# Changing a nanobody against a DUF1987 protein

Our target is a DUF1987 domain-containing protein from Bacteroidota.

Target sequence: MEELYIPGSDKTFTFNLKPGYIHIQGCSYPSNASVYFKPAHEWVKKYAEHPETVTILDCDFLCCDSSSARELTDLLHTLMKGINMAGKELKVRWRTDDDEDLLALAETIEERLNLRFEYYK

Starting nanobody, numbered sequentially along the chain: QVQLVESGGGLVQAGDSLRLSCAASGRTDSIYFTGWFRQAPGKERERVASIFISEGEIDYADSVKGRFTISRDNAKRTLYLQMNTLKPEDTAVYYCAAYDGYNKAYWGQGTQVTVSS

Every structure and outcome we discuss is a computational prediction, and none comes from a laboratory measurement.

## Trial 1: Y99N

We begin with Y99N, in the binder's CDR3 loop, and it ranks worse than the starting design. Tyr99 lies against the target's Asn84, Gly87 and Lys88, where a helix gives way to a loop, and hydrogen-bonds to the backbone of the latter two. Asparagine offers only a hydrogen bond to Asn84. The binder's Ala105 gains contact with target Glu89, but that apparently cannot replace tyrosine's reach and broad ring.

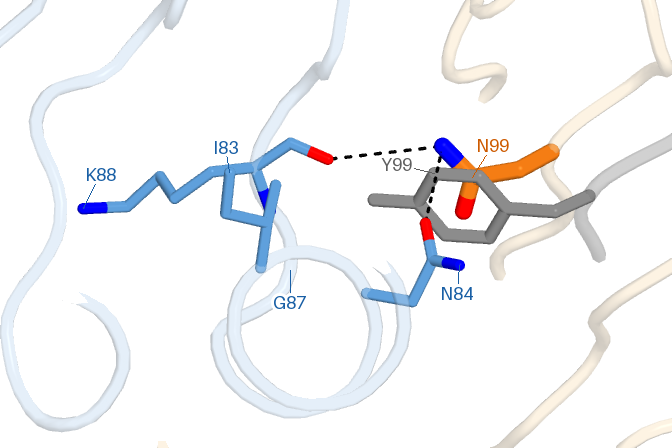
Y99N beside target Asn84, Gly87 and Lys88, with the old side chain gray, the new one orange and target residues blue. In every panel, a dashed line is a polar contact in that particular model; a bond that most other predictions lack is treated as absent in the text.

## Trial 2: Y32H

In CDR1, Y32H leaves the ranking about the same. Tyr32 rests against the target's Met80, Asn84 and Asn114 and hydrogen-bonds to Asn84. Histidine keeps that bond and trades the packing for a hydrogen bond to the Asn114 backbone. It seems an even exchange, and we stay with the starting design.

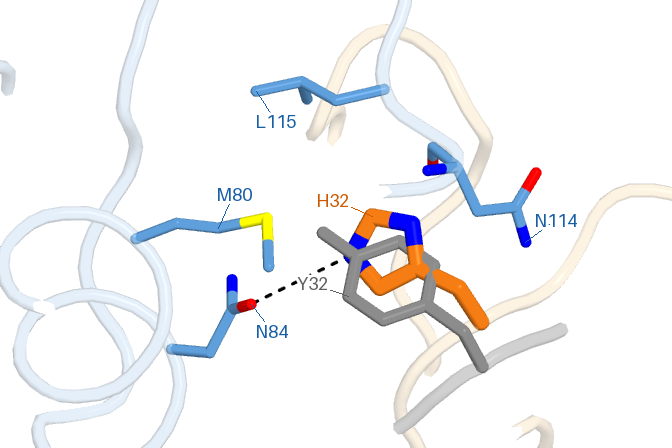
Y32H with target Met80, Asn84 and Asn114.

## Trial 3: Y32V and Y99A

Together, Y32V and Y99A rank far worse. Val32 retains only the contact with target Asn114, while Ala99 just grazes Asn84. The binder's Asn103 also loses its hydrogen bond to the target's Leu90 backbone and its contact with Leu115, though binder Ala105 gains a bond to Glu89. Losing Tyr99 is a plausible cause, but we cannot separate the two changes.

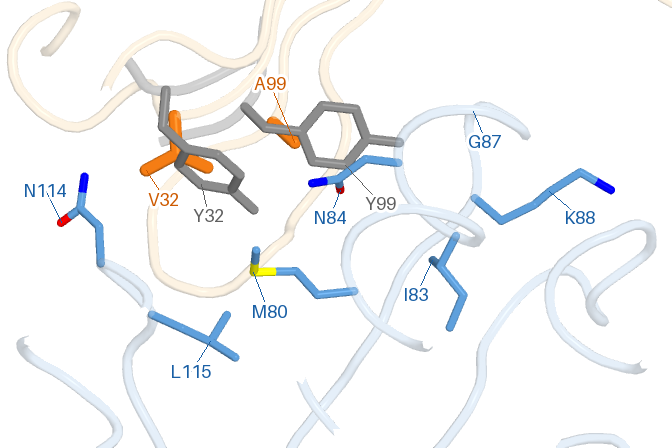
Y32V and Y99A among target Met80, Asn84, Gly87, Lys88 and Asn114.

## Trial 4: Y99S

With Y99S alone, the design ranks worse. Serine, like asparagine, hydrogen-bonds to target Asn84 and gives up the loop at Gly87 and Lys88. The binder's Asn103 shifts too, exchanging its bond to the target's Leu90 backbone for one to the Arg116 backbone. A hydroxyl is evidently not enough, probably because it takes tyrosine's length to deliver it to the loop.

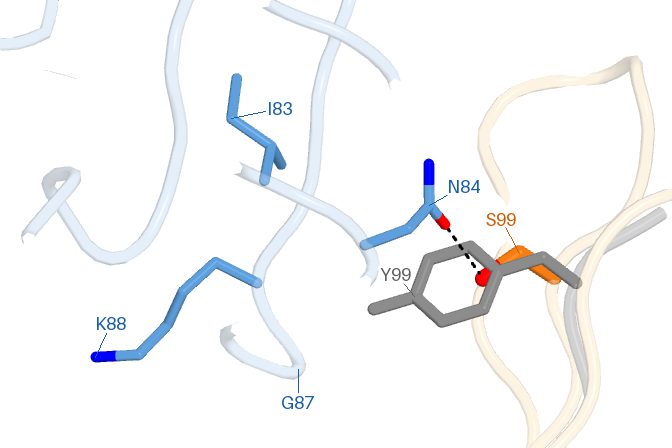
Y99S near target Asn84, Gly87 and Lys88.

## Trial 5: F52Q

We turn to CDR2, where F52Q ranks worse. Phe52 covers Lys81, Asn84 and Met85 on the target's helix, whereas glutamine merely brushes Met80. The binder's Tyr32 also loses its packing against Met80 and Asn84. A methionine and the hydrocarbon stem of a lysine make a greasy surface, which likely suits a ring better than an amide.

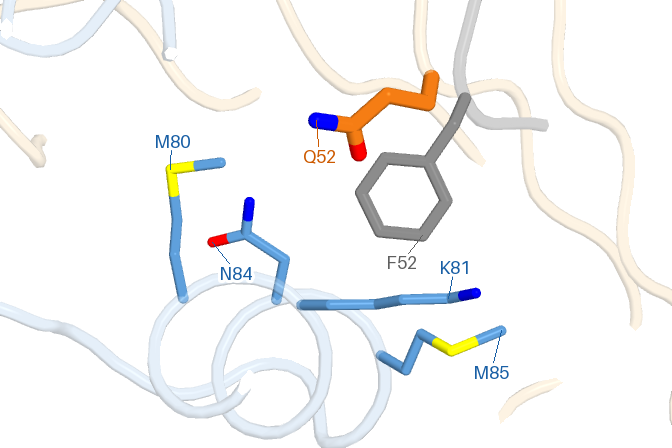
F52Q with target Met80, Lys81, Asn84 and Met85.

## Trial 6: Y32K, S50K and F52L

Combining Y32K in CDR1 with S50K and F52L in CDR2 ranks far worse. The binder cannot be placed reliably on the target, so we have no new contacts to read. The changes remove two rings from the target's helix and put a charge where Ser50 lightly met target Met85. Any of that could contribute.

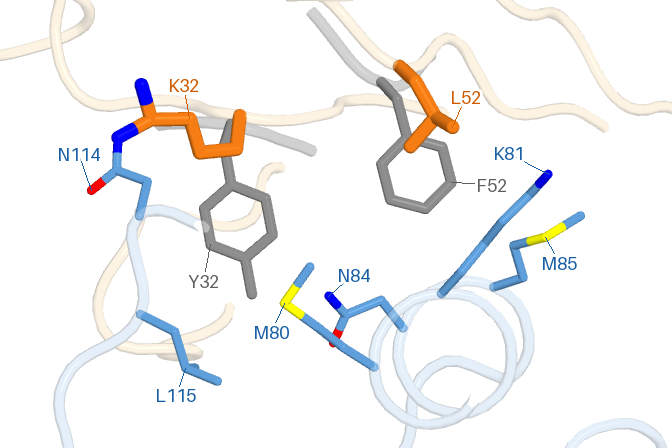
Y32K and F52L with target Met80, Lys81, Asn84, Met85 and Asn114.

## Trial 7: F52N, G101F and Y102W

Now F52N joins two CDR3 changes, G101F and Y102W, and the design ranks better. Asn52 has no lasting contact with the helix that Phe52 covered. Phe101, however, keeps glycine's backbone-to-backbone hydrogen bond with target Arg116 and adds packing against Asn114 and Arg116. Trp102 leans on Arg116 as tyrosine did, and the binder's Ala105 gains packing and a backbone hydrogen bond with target Glu89.

Aromatic rings sit well against arginine's flat end, so gains in CDR3 may outweigh a loss at position 52, although no change is isolated. All three go into the new running best.

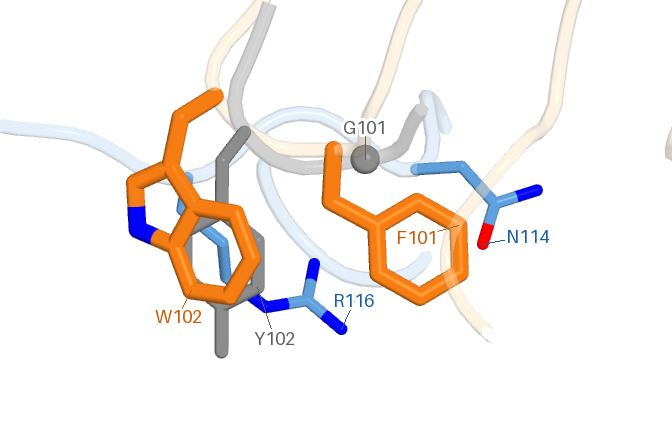
G101F and Y102W beside target Asn114 and Arg116.

## Trial 8: D59T and F101W

Against that running best, D59T in CDR2 with F101W ranks far worse. Thr59 touches target Met85 as aspartate did. Trp101 keeps phenylalanine's contacts with target Asn114 and Arg116, including the backbone bond. We have removed a charge and added bulk, but the contacts do not explain the drop.

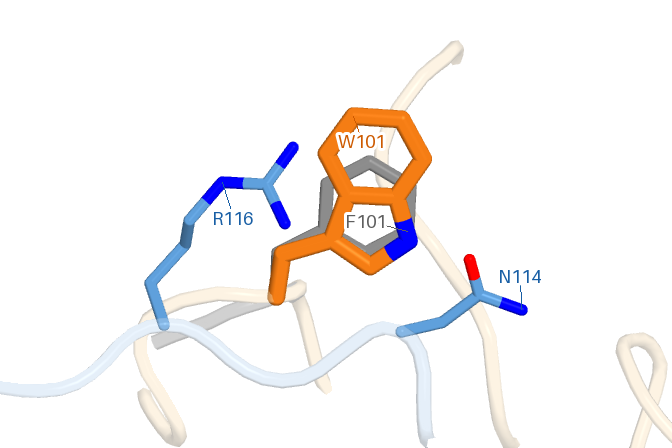
F101W with target Asn114 and Arg116.

## Trial 9: F33R, Y99R and F101L

The combination of F33R, Y99R and F101L ranks far worse, and no dependable arrangement of the complex emerges. Beforehand, Phe33 in CDR1 covers target Asn84 and Met85, Tyr99 holds the loop after the helix, and Phe101 meets target Asn114 and Arg116. Putting two arginines where rings fit closely may be costly, since charged groups resist leaving water.

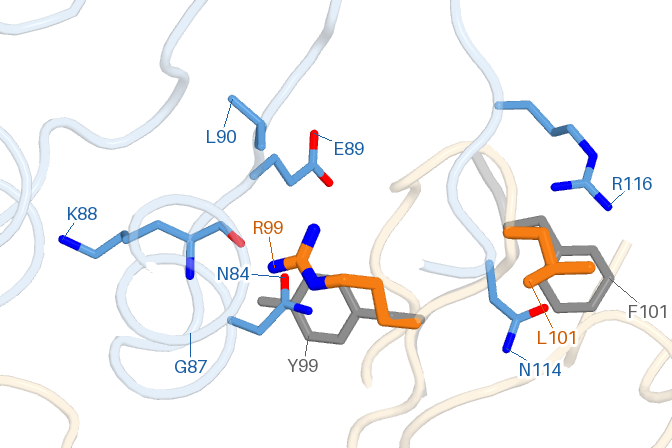
F101L and Y99R, overlaid on the earlier design's pose, with target Asn84, Gly87, Lys88, Asn114 and Arg116.

## Trial 10: N52F and F101N

Pairing N52F with F101N gives a design that ranks better. Where Asn52 made no persistent contact, the restored phenylalanine settles against target Lys81 and Met85. Asn101 gives up the packing with target Asn114 but still touches Arg116 and keeps the backbone bond. The binder's Ser54 loses a hydrogen bond to Asn114.

The returning ring is a likely contributor, given trial 5, but we cannot tell whether Asn101 itself helps. We carry both forward, so the running best now differs from the start by G101N and Y102W.

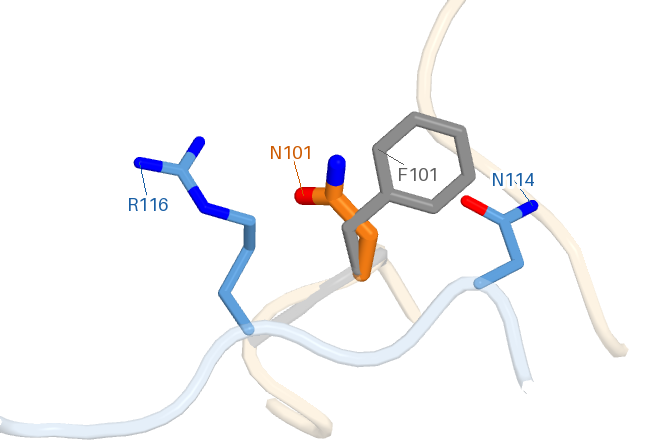
F101N next to target Asn114 and Arg116.

## Trial 11: F52M and S54R

Two CDR2 changes, F52M and S54R, together rank worse. Met52 leaves target Lys81 and Met85 and only skims Met80. Ser54 hardly reached target Asn114, while Arg54 hydrogen-bonds to the backbone of Glu111 and Arg112. Meanwhile the binder's Glu55 loses its bond to target His77. The new bonds apparently do not cover the losses, and a flexible hydrophobic chain may be a poor substitute for the ring.

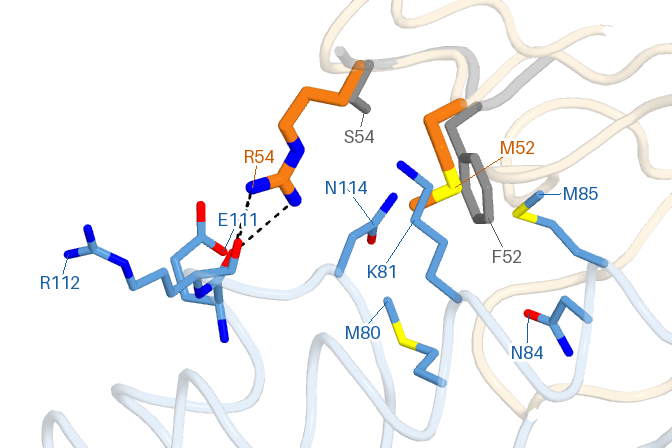
S54R and F52M with target Met80, Lys81, Met85, Glu111 and Arg112.

## Trial 12: Y32M, N101Y and A105Q

When we make Y32M, N101Y and A105Q, the design ranks far worse. Met32 replaces tyrosine's packing with target Met80 and bond to Asn84 with glancing contacts. Tyr101 keeps hold of target Arg116 and adds Asn114. In CDR3, Gln105 bonds to the target's Lys88 backbone but loses alanine's packing and backbone bond with Glu89.

The binder's Trp102 and Asn103 also lose hydrogen bonds, to target Lys91 and Asn84 respectively. Glu89 and Lys91 lie in a strand, so CDR3 may fit less well along it, though we cannot blame any single change.

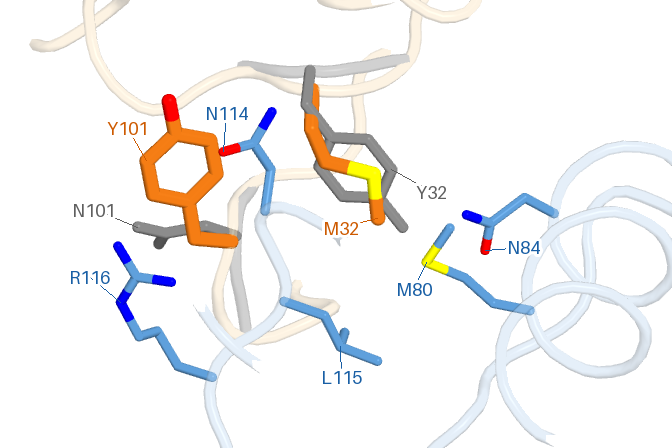
N101Y and Y32M among target Met80, Asn84, Asn114 and Arg116.

## Trial 13: F52P, E57M and N103Q

Taken together, F52P, E57M and N103Q rank far worse. Neither Pro52 nor Met57 stays in touch with the target, so CDR2 loses both its ring on the helix and the salt bridge from Glu57 to target Lys81. The binder's Phe33 also comes away from Asn84 and Met85. Gln103 lies against target Met80, Leu90 and Leu115, but lacks asparagine's hydrogen bonds. The cost is plausibly shared among these losses.

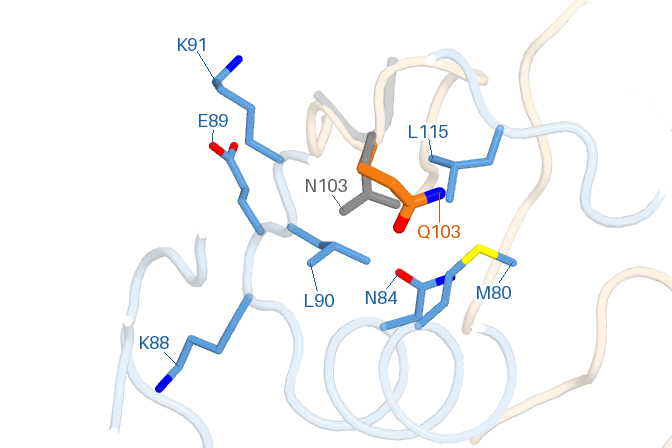
N103Q with target Met80, Asn84, Leu90 and Leu115.

## Trial 14: F52R and Y99K

F52R with Y99K ranks far worse, leaving no trustworthy model of the complex. In the running best, Phe52 sits on target Lys81 and Met85, and Tyr99 on Asn84 and Lys88. Each change therefore swaps a ring for a positive charge near a target lysine, so we can suspect both lost packing and repulsion.

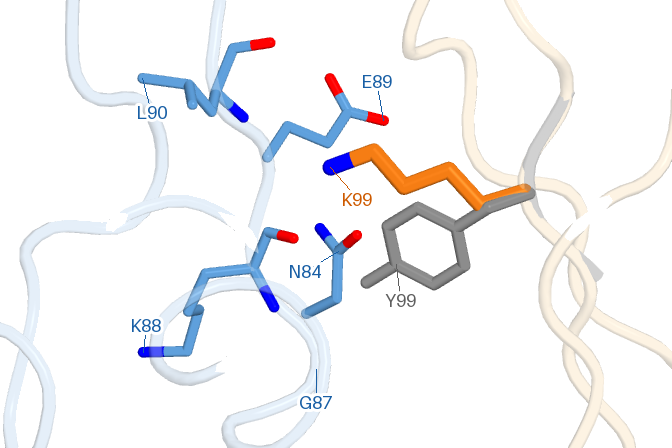
Y99K, superimposed on the earlier design's pose, with target Asn84, Gly87 and Lys88.

## Trial 15: N103E

The single CDR3 change N103E ranks far worse. Asn103 hydrogen-bonds to target Asn84 and the Leu90 backbone while nestling against Leu90 and Leu115. Glutamate keeps the packing and loses those bonds. The backbone bonds from binder Trp102 to target Lys91 and from binder Ala105 to target Glu89 go as well.

Asparagine's amide can donate hydrogen bonds, which a carboxylate cannot, and a charge beside leucines is probably unwelcome. Glutamine also lost the bonds in trial 13, hinting that length matters too.

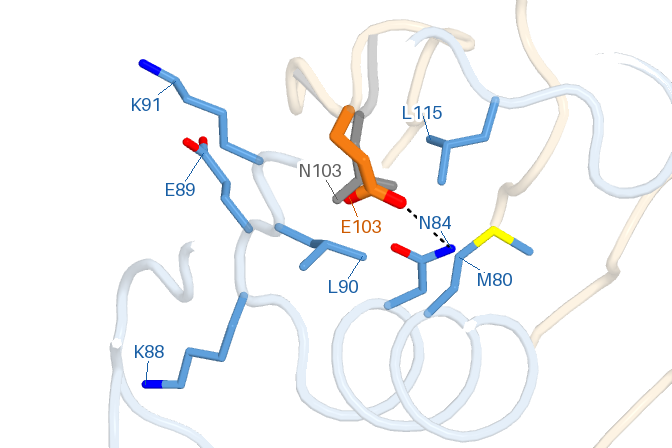
N103E with target Asn84, Glu89, Leu90, Lys91 and Leu115.

## Trial 16: Y32T

Back in CDR1, Y32T ranks better, and we keep it. Threonine gives up tyrosine's contact with target Met80 and its bond to Asn84, and rests against Asn114 instead. Elsewhere, binder Phe52 gains contact with target Asn84, and binder Tyr99 with target Glu89. The smaller residue may let those rings settle more closely. Valine made a similar contact in trial 3, where losing Tyr99 could have hidden any benefit.

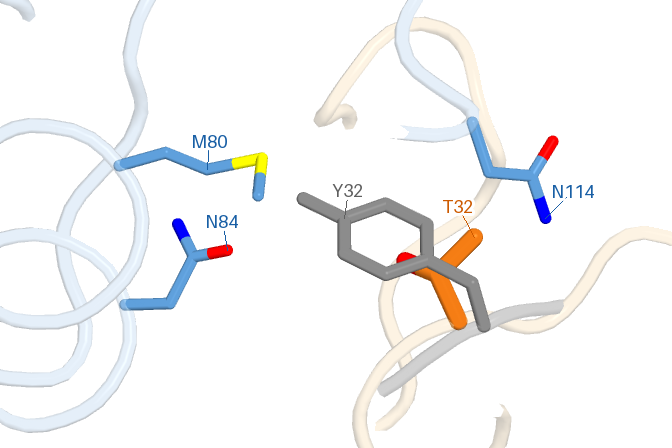
Y32T beside target Met80, Asn84 and Asn114.

## The design with Y32T, G101N and Y102W

The best design overall carries Y32T, G101N and Y102W. It ranks far better than the start, and its interface is predicted with confidence.

Final sequence: QVQLVESGGGLVQAGDSLRLSCAASGRTDSITFTGWFRQAPGKERERVASIFISEGEIDYADSVKGRFTISRDNAKRTLYLQMNTLKPEDTAVYYCAAYDNWNKAYWGQGTQVTVSS

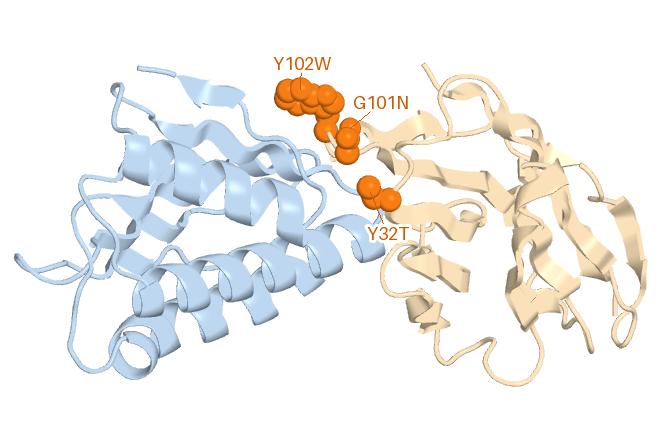
The whole final complex, with the target pale blue, the binder pale orange and the side chains from Y32T, G101N and Y102W as orange spheres.

## What this target wants from a binder

On the target's helix and the loop after it, the predictions favor aromatic rings. The binder's Phe33 and Phe52 cover target Asn84 and Met85, and its Tyr99 reaches the Gly87 and Lys88 backbone. Single changes support Phe52 and Tyr99, while Phe33 changes only in combination, as does Glu57, the partner of target Lys81. The binder's framework residues Phe37, Arg47 and Trp107 add contacts around Met85 and Gly87 but remain untested.

Along the target's strand, the predictions favor a short, neutral amide at binder position 103, with the backbone bonds of Trp102 and Ala105 intact. At target Arg116, the favored design has tryptophan at binder position 102 and asparagine at 101, although neither is tested alone and the backbone bond from 101 survives with varied side chains. Binder position 32 does better with a small threonine than with tyrosine.

What the predictions tell us to avoid is shortening Tyr99, trading Phe52 for a polar or flexible side chain, putting glutamate at 103, or combining changes that replace the rings on the helix with positive charges.